Biochemist: The target is a bacterial DUF2023 domain-containing protein: MKVLSHHIYEYRKGLRNLILHTMKASQRHEAQMRLQRHGISYLVYELAPDKINIFFGAPECIEVLRRIGKNSLTDFTSEEDFILGTMLGYDRLQQCQRFLQRKRSDMAIADTANSPCRRWA

The starting binder is a nanobody: EVQLVESGGGVVQPGGSLRLSCAASGFTVSRYSMYWYRQAAGIERELIAAIYYSGSTYYVDSVKGRFTISRDNSENTMYLQMNSLRAEDTGLYYCARSQTGGYVTVYTGKGWLSWGQGTLVTVSS

The predicted pose of the binder on its target:
Amino acid sequence: MKVLSHHIYEYRKGLRNLILHTMKASQRHEAQMRLQRHGISYLVYELAPDKINIFFGAPECIEVLRRIGKNSLTDFTSEEDFILGTMLGYDRLQQCQRFLQRKRSDMAIADTANSPCRRWA
Amino acid sequence: EVQLVESGGGVVQPGGSLRLSCAASGFTVSRYSMYWYRQAAGIERELIAAIYYSGSTYYVDSVKGRFTISRDNSENTMYLQMNSLRAEDTGLYYCARSQTGGYVTVYTGKGWLSWGQGTLVTVSS
């Protein structure tokens, strides 16, 4: 909970617009109540019986995640992943590099599925 | 249409038991995080128990060990088993559902939960 309090401080100072915090599921309710007491929007992903991811920050950022509407980050498209990285404040060049690498992998998978006989490594 | 209908409230003596039901329509109870809230006279609603999409549960300290939240998919109903009731358990009990289903719960302000109408529990001699 000390890490969560530090992240709340960073958000309230305007240092970050969206924060991702992974925590024990047993701490979920306390985290939710603390964010609600501060009037902070959030989105919780249940990762495992004992773990959650909580995103919190600007209502606009949370609404984007809600509209993407997926139950797992592993299901994000390359475009959705790029949007997330941008909102989290990751380095823009690194996000562009990650996007291009993911798109290359996506094309490789699609080529294999559509023309398997034409692909030899 | 989403509906939540609480039942099972009543008058009971201290030390007694009640089981509250929250009958759901328009959605499947196991696909949403669901909650029980309590409102005593002159106090805002307070969360007392939750059952999350994963099946994990939460209880506030004042009811832990005495109350059990559960759900039954065949009846599409959430339950609150209340044992060892005390006078301070008197209040209006509401069930609630998260607006989003599955492993995701979203809060952007008031309206993050869909509410039932409540059922009254009175614990008195």
């Amino acid at each position: 909970m000390k890490v969560l309090s530090h992240h709340i401080y960073e958000y309230r100072k305007g240092l970050r617009n969206l924060i991702l915090h992974t925590m024990k599921a047993s701490q979920r309710h306390e985290a939710q109540m603390r964010l609600q007491r501060h009037g902070i929007s959030y989105l919780v992903y249940e990762l495992a019986p004992d773990k959650i991811n909580i995103f919190f920050g600007a209502p606009e950022c949370i609404e984007v995640l809600r509209r993407i509407g997926k139950n797992s980050l592993t299901d994000f498209t390359s475009e959705e992943d790029f949007i997330l990285g941008t909102m989290l404040g990751y380095d823009r060049l690194q996000q562009c590099q990650r996007f291009l690498q993911r798109k290359r992998s996506d094309m490789a998978i699609a080529d294999t599925a559509n023309s398997p006989c034409r692909r030899w490594a | 249409e989403v509906q939540l209908v609480e039942s099972g409230g009543g008058v009971v003596q201290p030390g007694g038991s009640l089981r509250l039901s929250c009958a759901a329509s328009g959605f499947t109870v196991s696909r949403y995080s669901m909650y029980w809230y309590r409102q005593a006279a002159g106090i805002e609603r307070e969360l007392i128990a939750a059952i999350y999409y994963s099946g994990s549960t939460y209880y506030v300290d004042s009811v832990k060990g005495r109350f059990t939240i559960s759900r039954d998919n065949s009846e599409n109903t959430m339950y609150l088993q209340m044992n060892s009731l005390r006078a301070e358990d008197t209040g209006l009990y509401y069930c609630a559902r998260s607006q989003t289903g599955g492993y995701v719960t979203v809060y952007t302000g008031k309206g993050w939960l869909s509410w039932g109408q409540g059922t009254l529990v009175t614990v008195s001699s």

Where do they meet?

Structural biologist: The binder's CDR3 loop pairs with the target strand running from Y42 to A48, and CDR2 sits near target E46. Flanking target helices contribute R28, H29, Q36, I62 and R66. Numbering is sequential along each chain, without an antibody scheme. All the structures and outcomes here are computed predictions of the interface, not measurements.

Biochemist: Binder Y107 lies against target Q36, I40 and Y42, and pairs its backbone with Y42. Could Y107→L cost the binder some of its predicted grip?

Structural biologist: Yes, the modelled grip loosens greatly, and the starting design remains the parent. The candidate cannot be placed reliably, so its contacts are unknown. Leucine may be a poor substitute for a broad, flat ring.

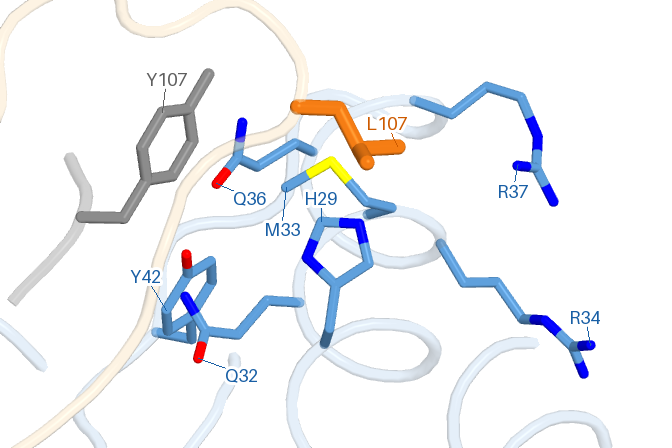
Y107→L laid onto the parent's pose, with the old side chain gray, the new one orange, and target residues including Q36 and Y42 blue. In every panel, a dashed line is a polar contact in that particular model; the text goes by what most predictions agree on, which may be fewer bonds.

Biochemist: Binder W112, also in CDR3, rests on target Q36. Is predicted binding better after W112→Y, or not?

Structural biologist: It's predicted to be far worse. No dependable pose emerges, but I suspect the smaller ring cannot replace the indole in covering Q36 or supporting the loop.

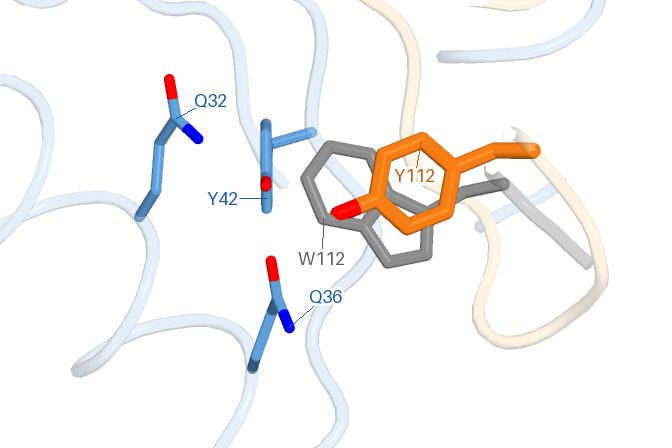
W112→Y beside target Q32, Q36 and Y42.

Biochemist: Binder T108 touches target I62. Can you tell me whether T108→P improves the computed affinity?

Structural biologist: No, computed affinity drops sharply, and the binder's placement becomes uncertain. Proline removes the backbone NH and restricts the chain, which could distort the loop just beyond the paired stretch.

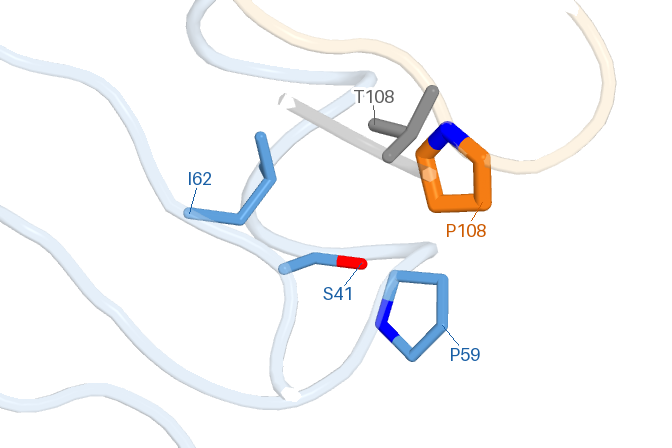
T108→P laid onto the parent's pose, near target S41, P59 and I62.

Biochemist: Binder V106 sits against target L43 and R66. If we swap in V106→E, does the modelled binder hold on any differently?

Structural biologist: Yes, it is predicted to lose some hold, and there is no trustworthy pose to inspect. Glutamate might seem a partner for R66, but putting a charge beside the hydrophobic L43 probably costs more than it returns.

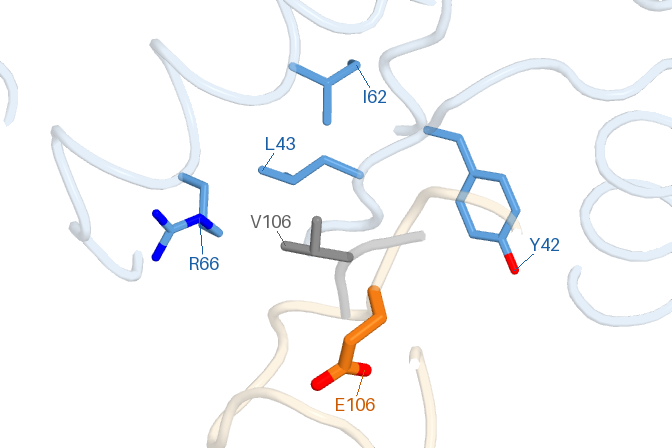
V106→E laid onto the parent's pose, among target Y42, L43, I62 and R66.

Biochemist: Binder T105 hydrogen-bonds to target R28 and pairs backbones with target V44. How does T105→G affect the predicted favourability of binding?

Structural biologist: It goes down steeply in the prediction, so the parent is still the starting design. The bound arrangement is unresolved. Glycine has no hydroxyl to offer R28 and makes a strand more flexible, and either could matter.

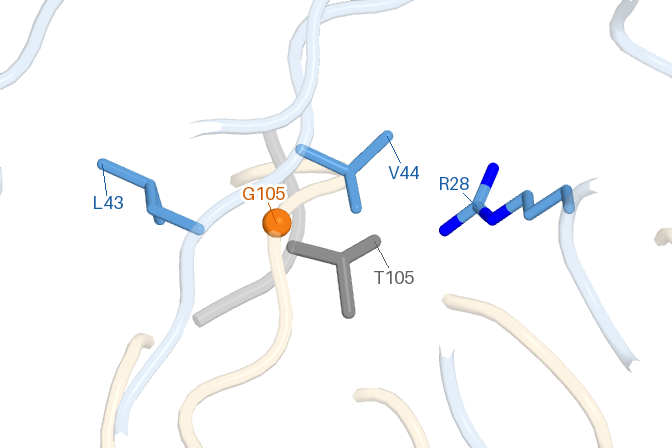
T105→G with target R28, L43 and V44.

Biochemist: Binder Y103 leans on target E46, and their backbones hydrogen-bond. If the parent acquires Y103→P, which way is binding expected to move?

Structural biologist: Upward, by the prediction, and this candidate becomes the parent. P103 keeps the backbone bond, which proline can accept through its carbonyl, and now touches target N71. Its ring may hold the loop in a shape suited to pairing.

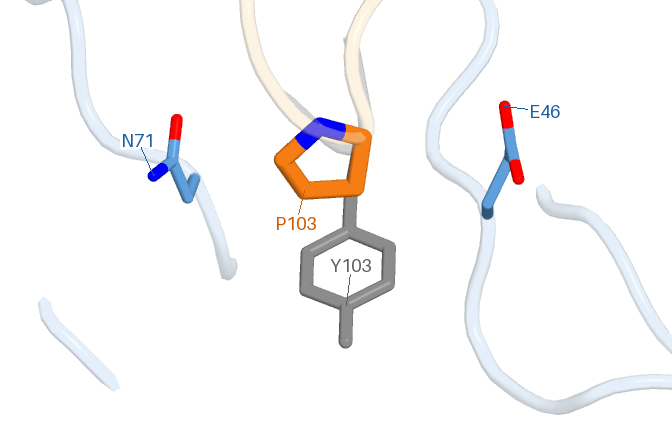
Y103→P beside target E46 and N71.

Biochemist: In CDR2, binder S54 hydrogen-bonds to target E46 through both backbone and side chain. Could S54→L loosen the predicted grip?

Structural biologist: No, the predicted grip tightens, and L54 joins P103 in the parent. The hydroxyl's bond is gone, but the backbone bond stays and leucine settles against target E46 and A48. The extra buried surface plausibly outweighs the lost polar contact.

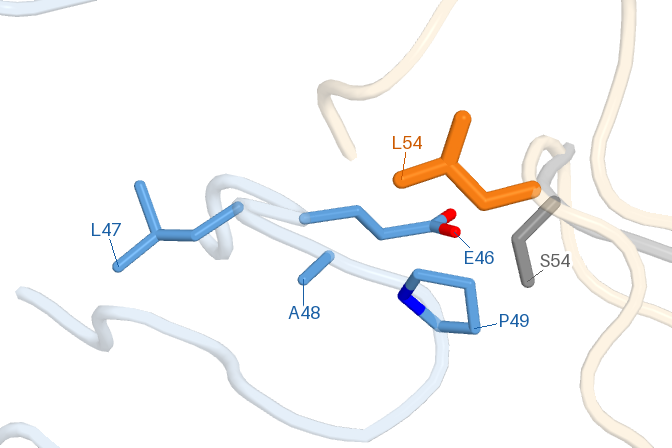
S54→L with target E46, L47, A48 and P49.

Biochemist: Binder S33, in CDR1, only grazes target R28 and E46. Is modelled binding better after S33→G, or not?

Structural biologist: Not better; it's modelled as about the same, so the parent keeps serine. Glycine makes no persistent contact with the target, suggesting that those glancing touches contribute little.

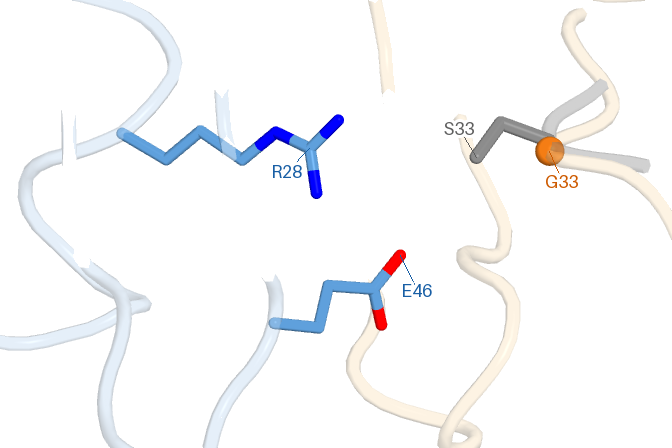
S33→G near target R28 and E46.

Biochemist: In the current parent, binder P103 touches target E46 and N71 while keeping its backbone bond to E46. Would you tell me whether P103→D improves predicted affinity?

Structural biologist: No, predicted affinity falls a long way. Yet aspartate keeps those contacts and adds a hydrogen bond to N71, which binder V104 now touches too. The contacts don't explain the loss. Repulsion from E46 or the loss of proline's rigidity might.

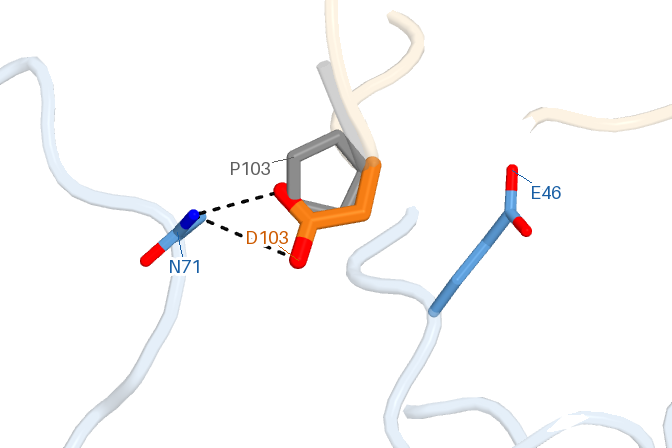
P103→D beside target E46 and N71.

Biochemist: Binder V104 nestles against target L43 and Y45. With V104→L swapped in, is the predicted hold any different?

Structural biologist: Not really; the predicted hold is much as before, and valine stays. Leucine meets the same residues, while binder S33 gains a hydrogen bond to target E46. This hydrophobic patch seems to accept a larger side chain without rewarding it.

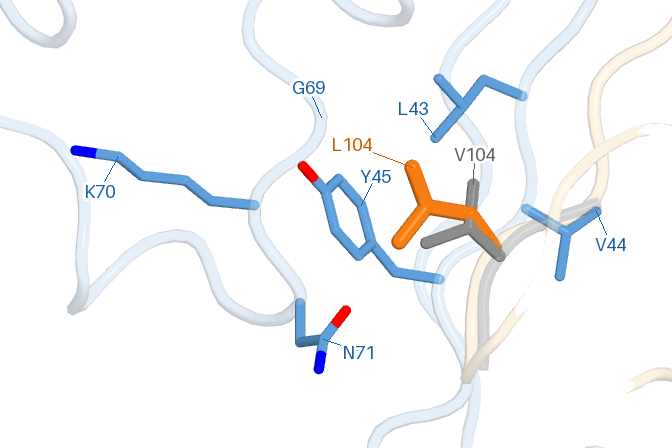
V104→L among target residues including L43, Y45 and N71.

Biochemist: Binder Y53, in CDR2, bonds to target E46 through its backbone. How is the computed favourability of binding affected by Y53→F?

Structural biologist: It is essentially unaffected in the model, so the edit isn't kept. The backbone bond persists, although binder P103 no longer rests against E46. The tyrosine hydroxyl appears dispensable.

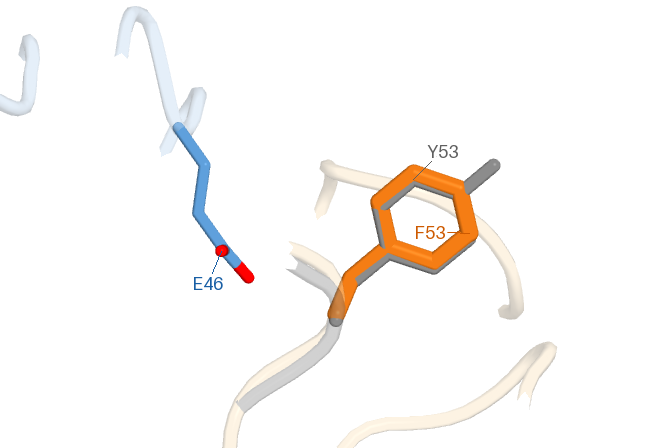
Y53→F with target E46.

Biochemist: Suppose the parent acquires Y53→S instead, at that same backbone contact. Which direction would predicted binding move?

Structural biologist: Downward, the prediction says. The bond to target E46 survives and binder V104 gains contact with target N71, so the contacts offer no clear cause. Since phenylalanine is tolerated, an aromatic ring may help support the binder's own loops.

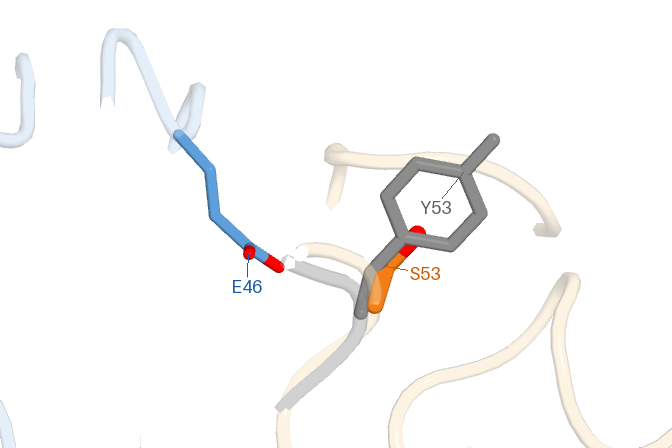
Y53→S with target E46.

Biochemist: Binder Y58, also in CDR2, lies against target H29. Could Y58→D cost some modelled grip?

Structural biologist: Yes, the modelled grip loosens. Aspartate still touches H29 and adds a hydrogen bond to its backbone, and binder V104 again reaches target N71. That bond may not repay the loss of an aromatic face and the cost of stripping water from a carboxylate.

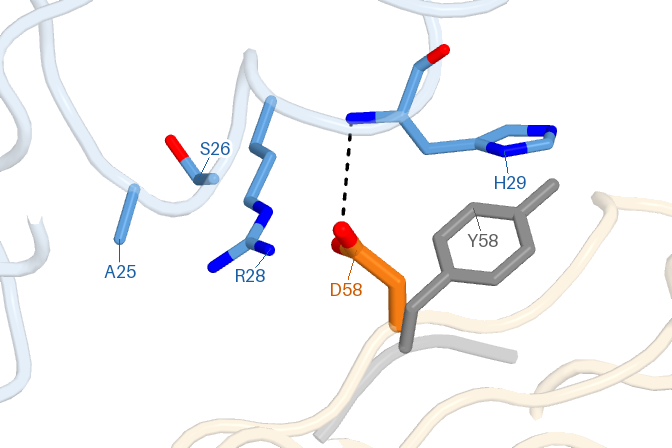
Y58→D near target A25, S26, R28 and H29.

Biochemist: Binder S98, near the start of CDR3, has no lasting contact with the target. Is predicted binding better after S98→P, or not?

Structural biologist: Better, yes, in the prediction, and P98 enters the parent. It makes no lasting target contact either. Binder S33 gains a hydrogen bond to target E46, but that also appears with V104→L, without benefit. My inference is that proline steadies the base of CDR3.

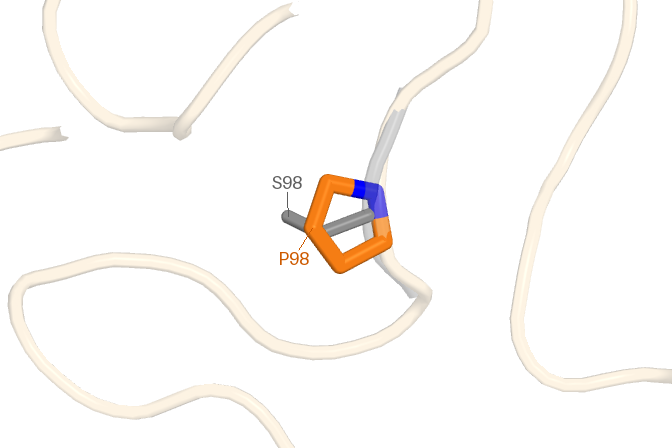
S98→P, with no target residue close enough to be drawn.

Biochemist: In this parent, binder Y107 still spans target Q36, I40 and Y42. Can you say whether Y107→V improves the expected affinity?

Structural biologist: No, expected affinity drops. Valine retains the packing and backbone pairing with Y42 but loses Q36 and I40, while binder T108 picks up target S41. The short side chain probably cannot cover what the ring does.

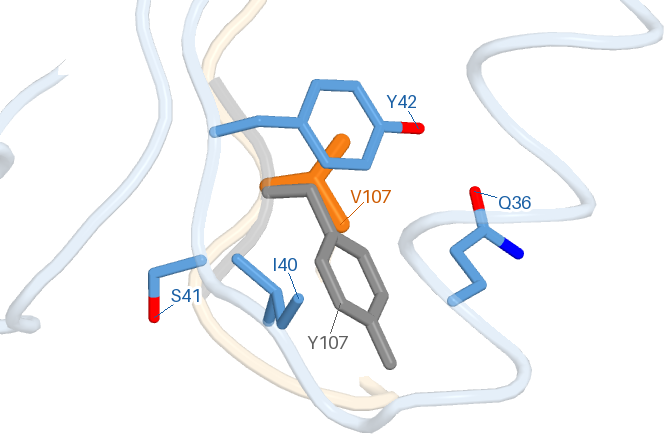
Y107→V with target Q36, I40, S41 and Y42.

Biochemist: If we swap in Y107→M at that same patch, does the modelled binder hold on any differently from the parent?

Structural biologist: Yes, it loses a great deal of predicted hold, and tyrosine stays. Methionine likewise keeps the Y42 contacts and misses Q36 and I40, with binder T108 touching target S41. Leucine, valine and methionine all fall short, which suggests that hydrophobicity alone cannot replace tyrosine's shape and reach.

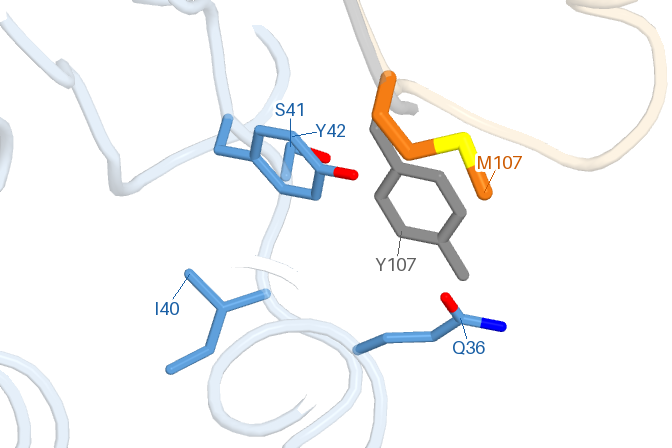
Y107→M with target Q36, I40, S41 and Y42.

Biochemist: Binder S56, in CDR2, hydrogen-bonds to the backbone of target P49. What does S56→N do to the computed favourability of binding?

Structural biologist: It is computed to be about unchanged, so serine remains. Asparagine loses that bond and only brushes target A25, E46 and P49. The bond may be worth little because water can replace it.

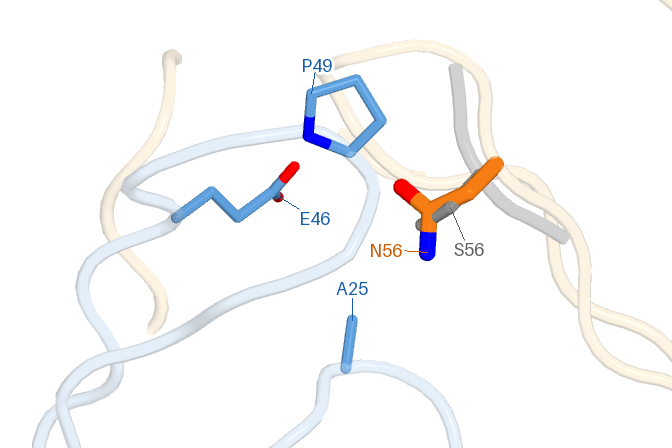
S56→N near target A25, E46 and P49.

Biochemist: Which candidate ranks best overall?

Structural biologist: The one carrying S54→L + S98→P + Y103→P, which is predicted to bind far better than the start and has a confidently modelled interface.

Its sequence is: EVQLVESGGGVVQPGGSLRLSCAASGFTVSRYSMYWYRQAAGIERELIAAIYYLGSTYYVDSVKGRFTISRDNSENTMYLQMNSLRAEDTGLYYCARPQTGGPVTVYTGKGWLSWGQGTLVTVSS

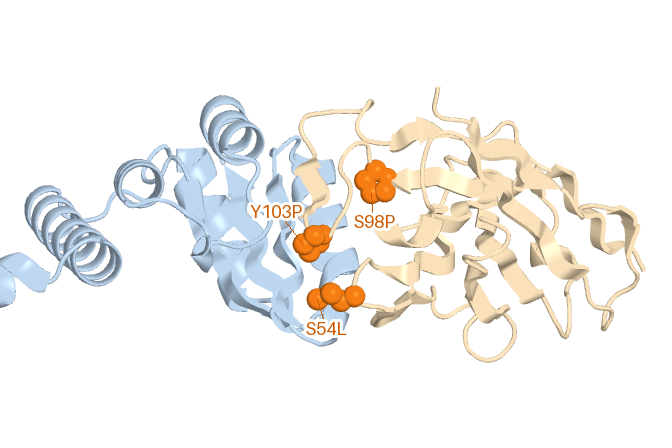
The whole final complex, with the target pale blue, the binder pale orange, and the side chains from S54→L + S98→P + Y103→P as orange spheres.

Biochemist: So what does this target want from a binder?

Structural biologist: The predictions favour a CDR3 whose positions 103, 105 and 107 pair backbones with target E46, V44 and Y42. Along that stretch they favour valine or leucine at 104 against target L43 and Y45, threonine at 105 for target R28, valine at 106 beside L43, and tyrosine at 107 reaching target Q36 and I40. Tryptophan at 112 also covers Q36. Proline suits binder positions 98 and 103, probably by steadying the loop.

In CDR2, they favour backbone bonds to target E46, an aromatic ring at 53, leucine at 54 over target E46 and A48, and tyrosine at 58 against target H29. Binder positions 33 and 56 look more forgiving, on limited evidence.

They disfavour proline at binder position 108, glycine at 105, a smaller ring at 112, serine at 53 and non-aromatic replacements at 107. They also disfavour the acidic side chains tried at 58, 103 and 106, even where these add a hydrogen bond.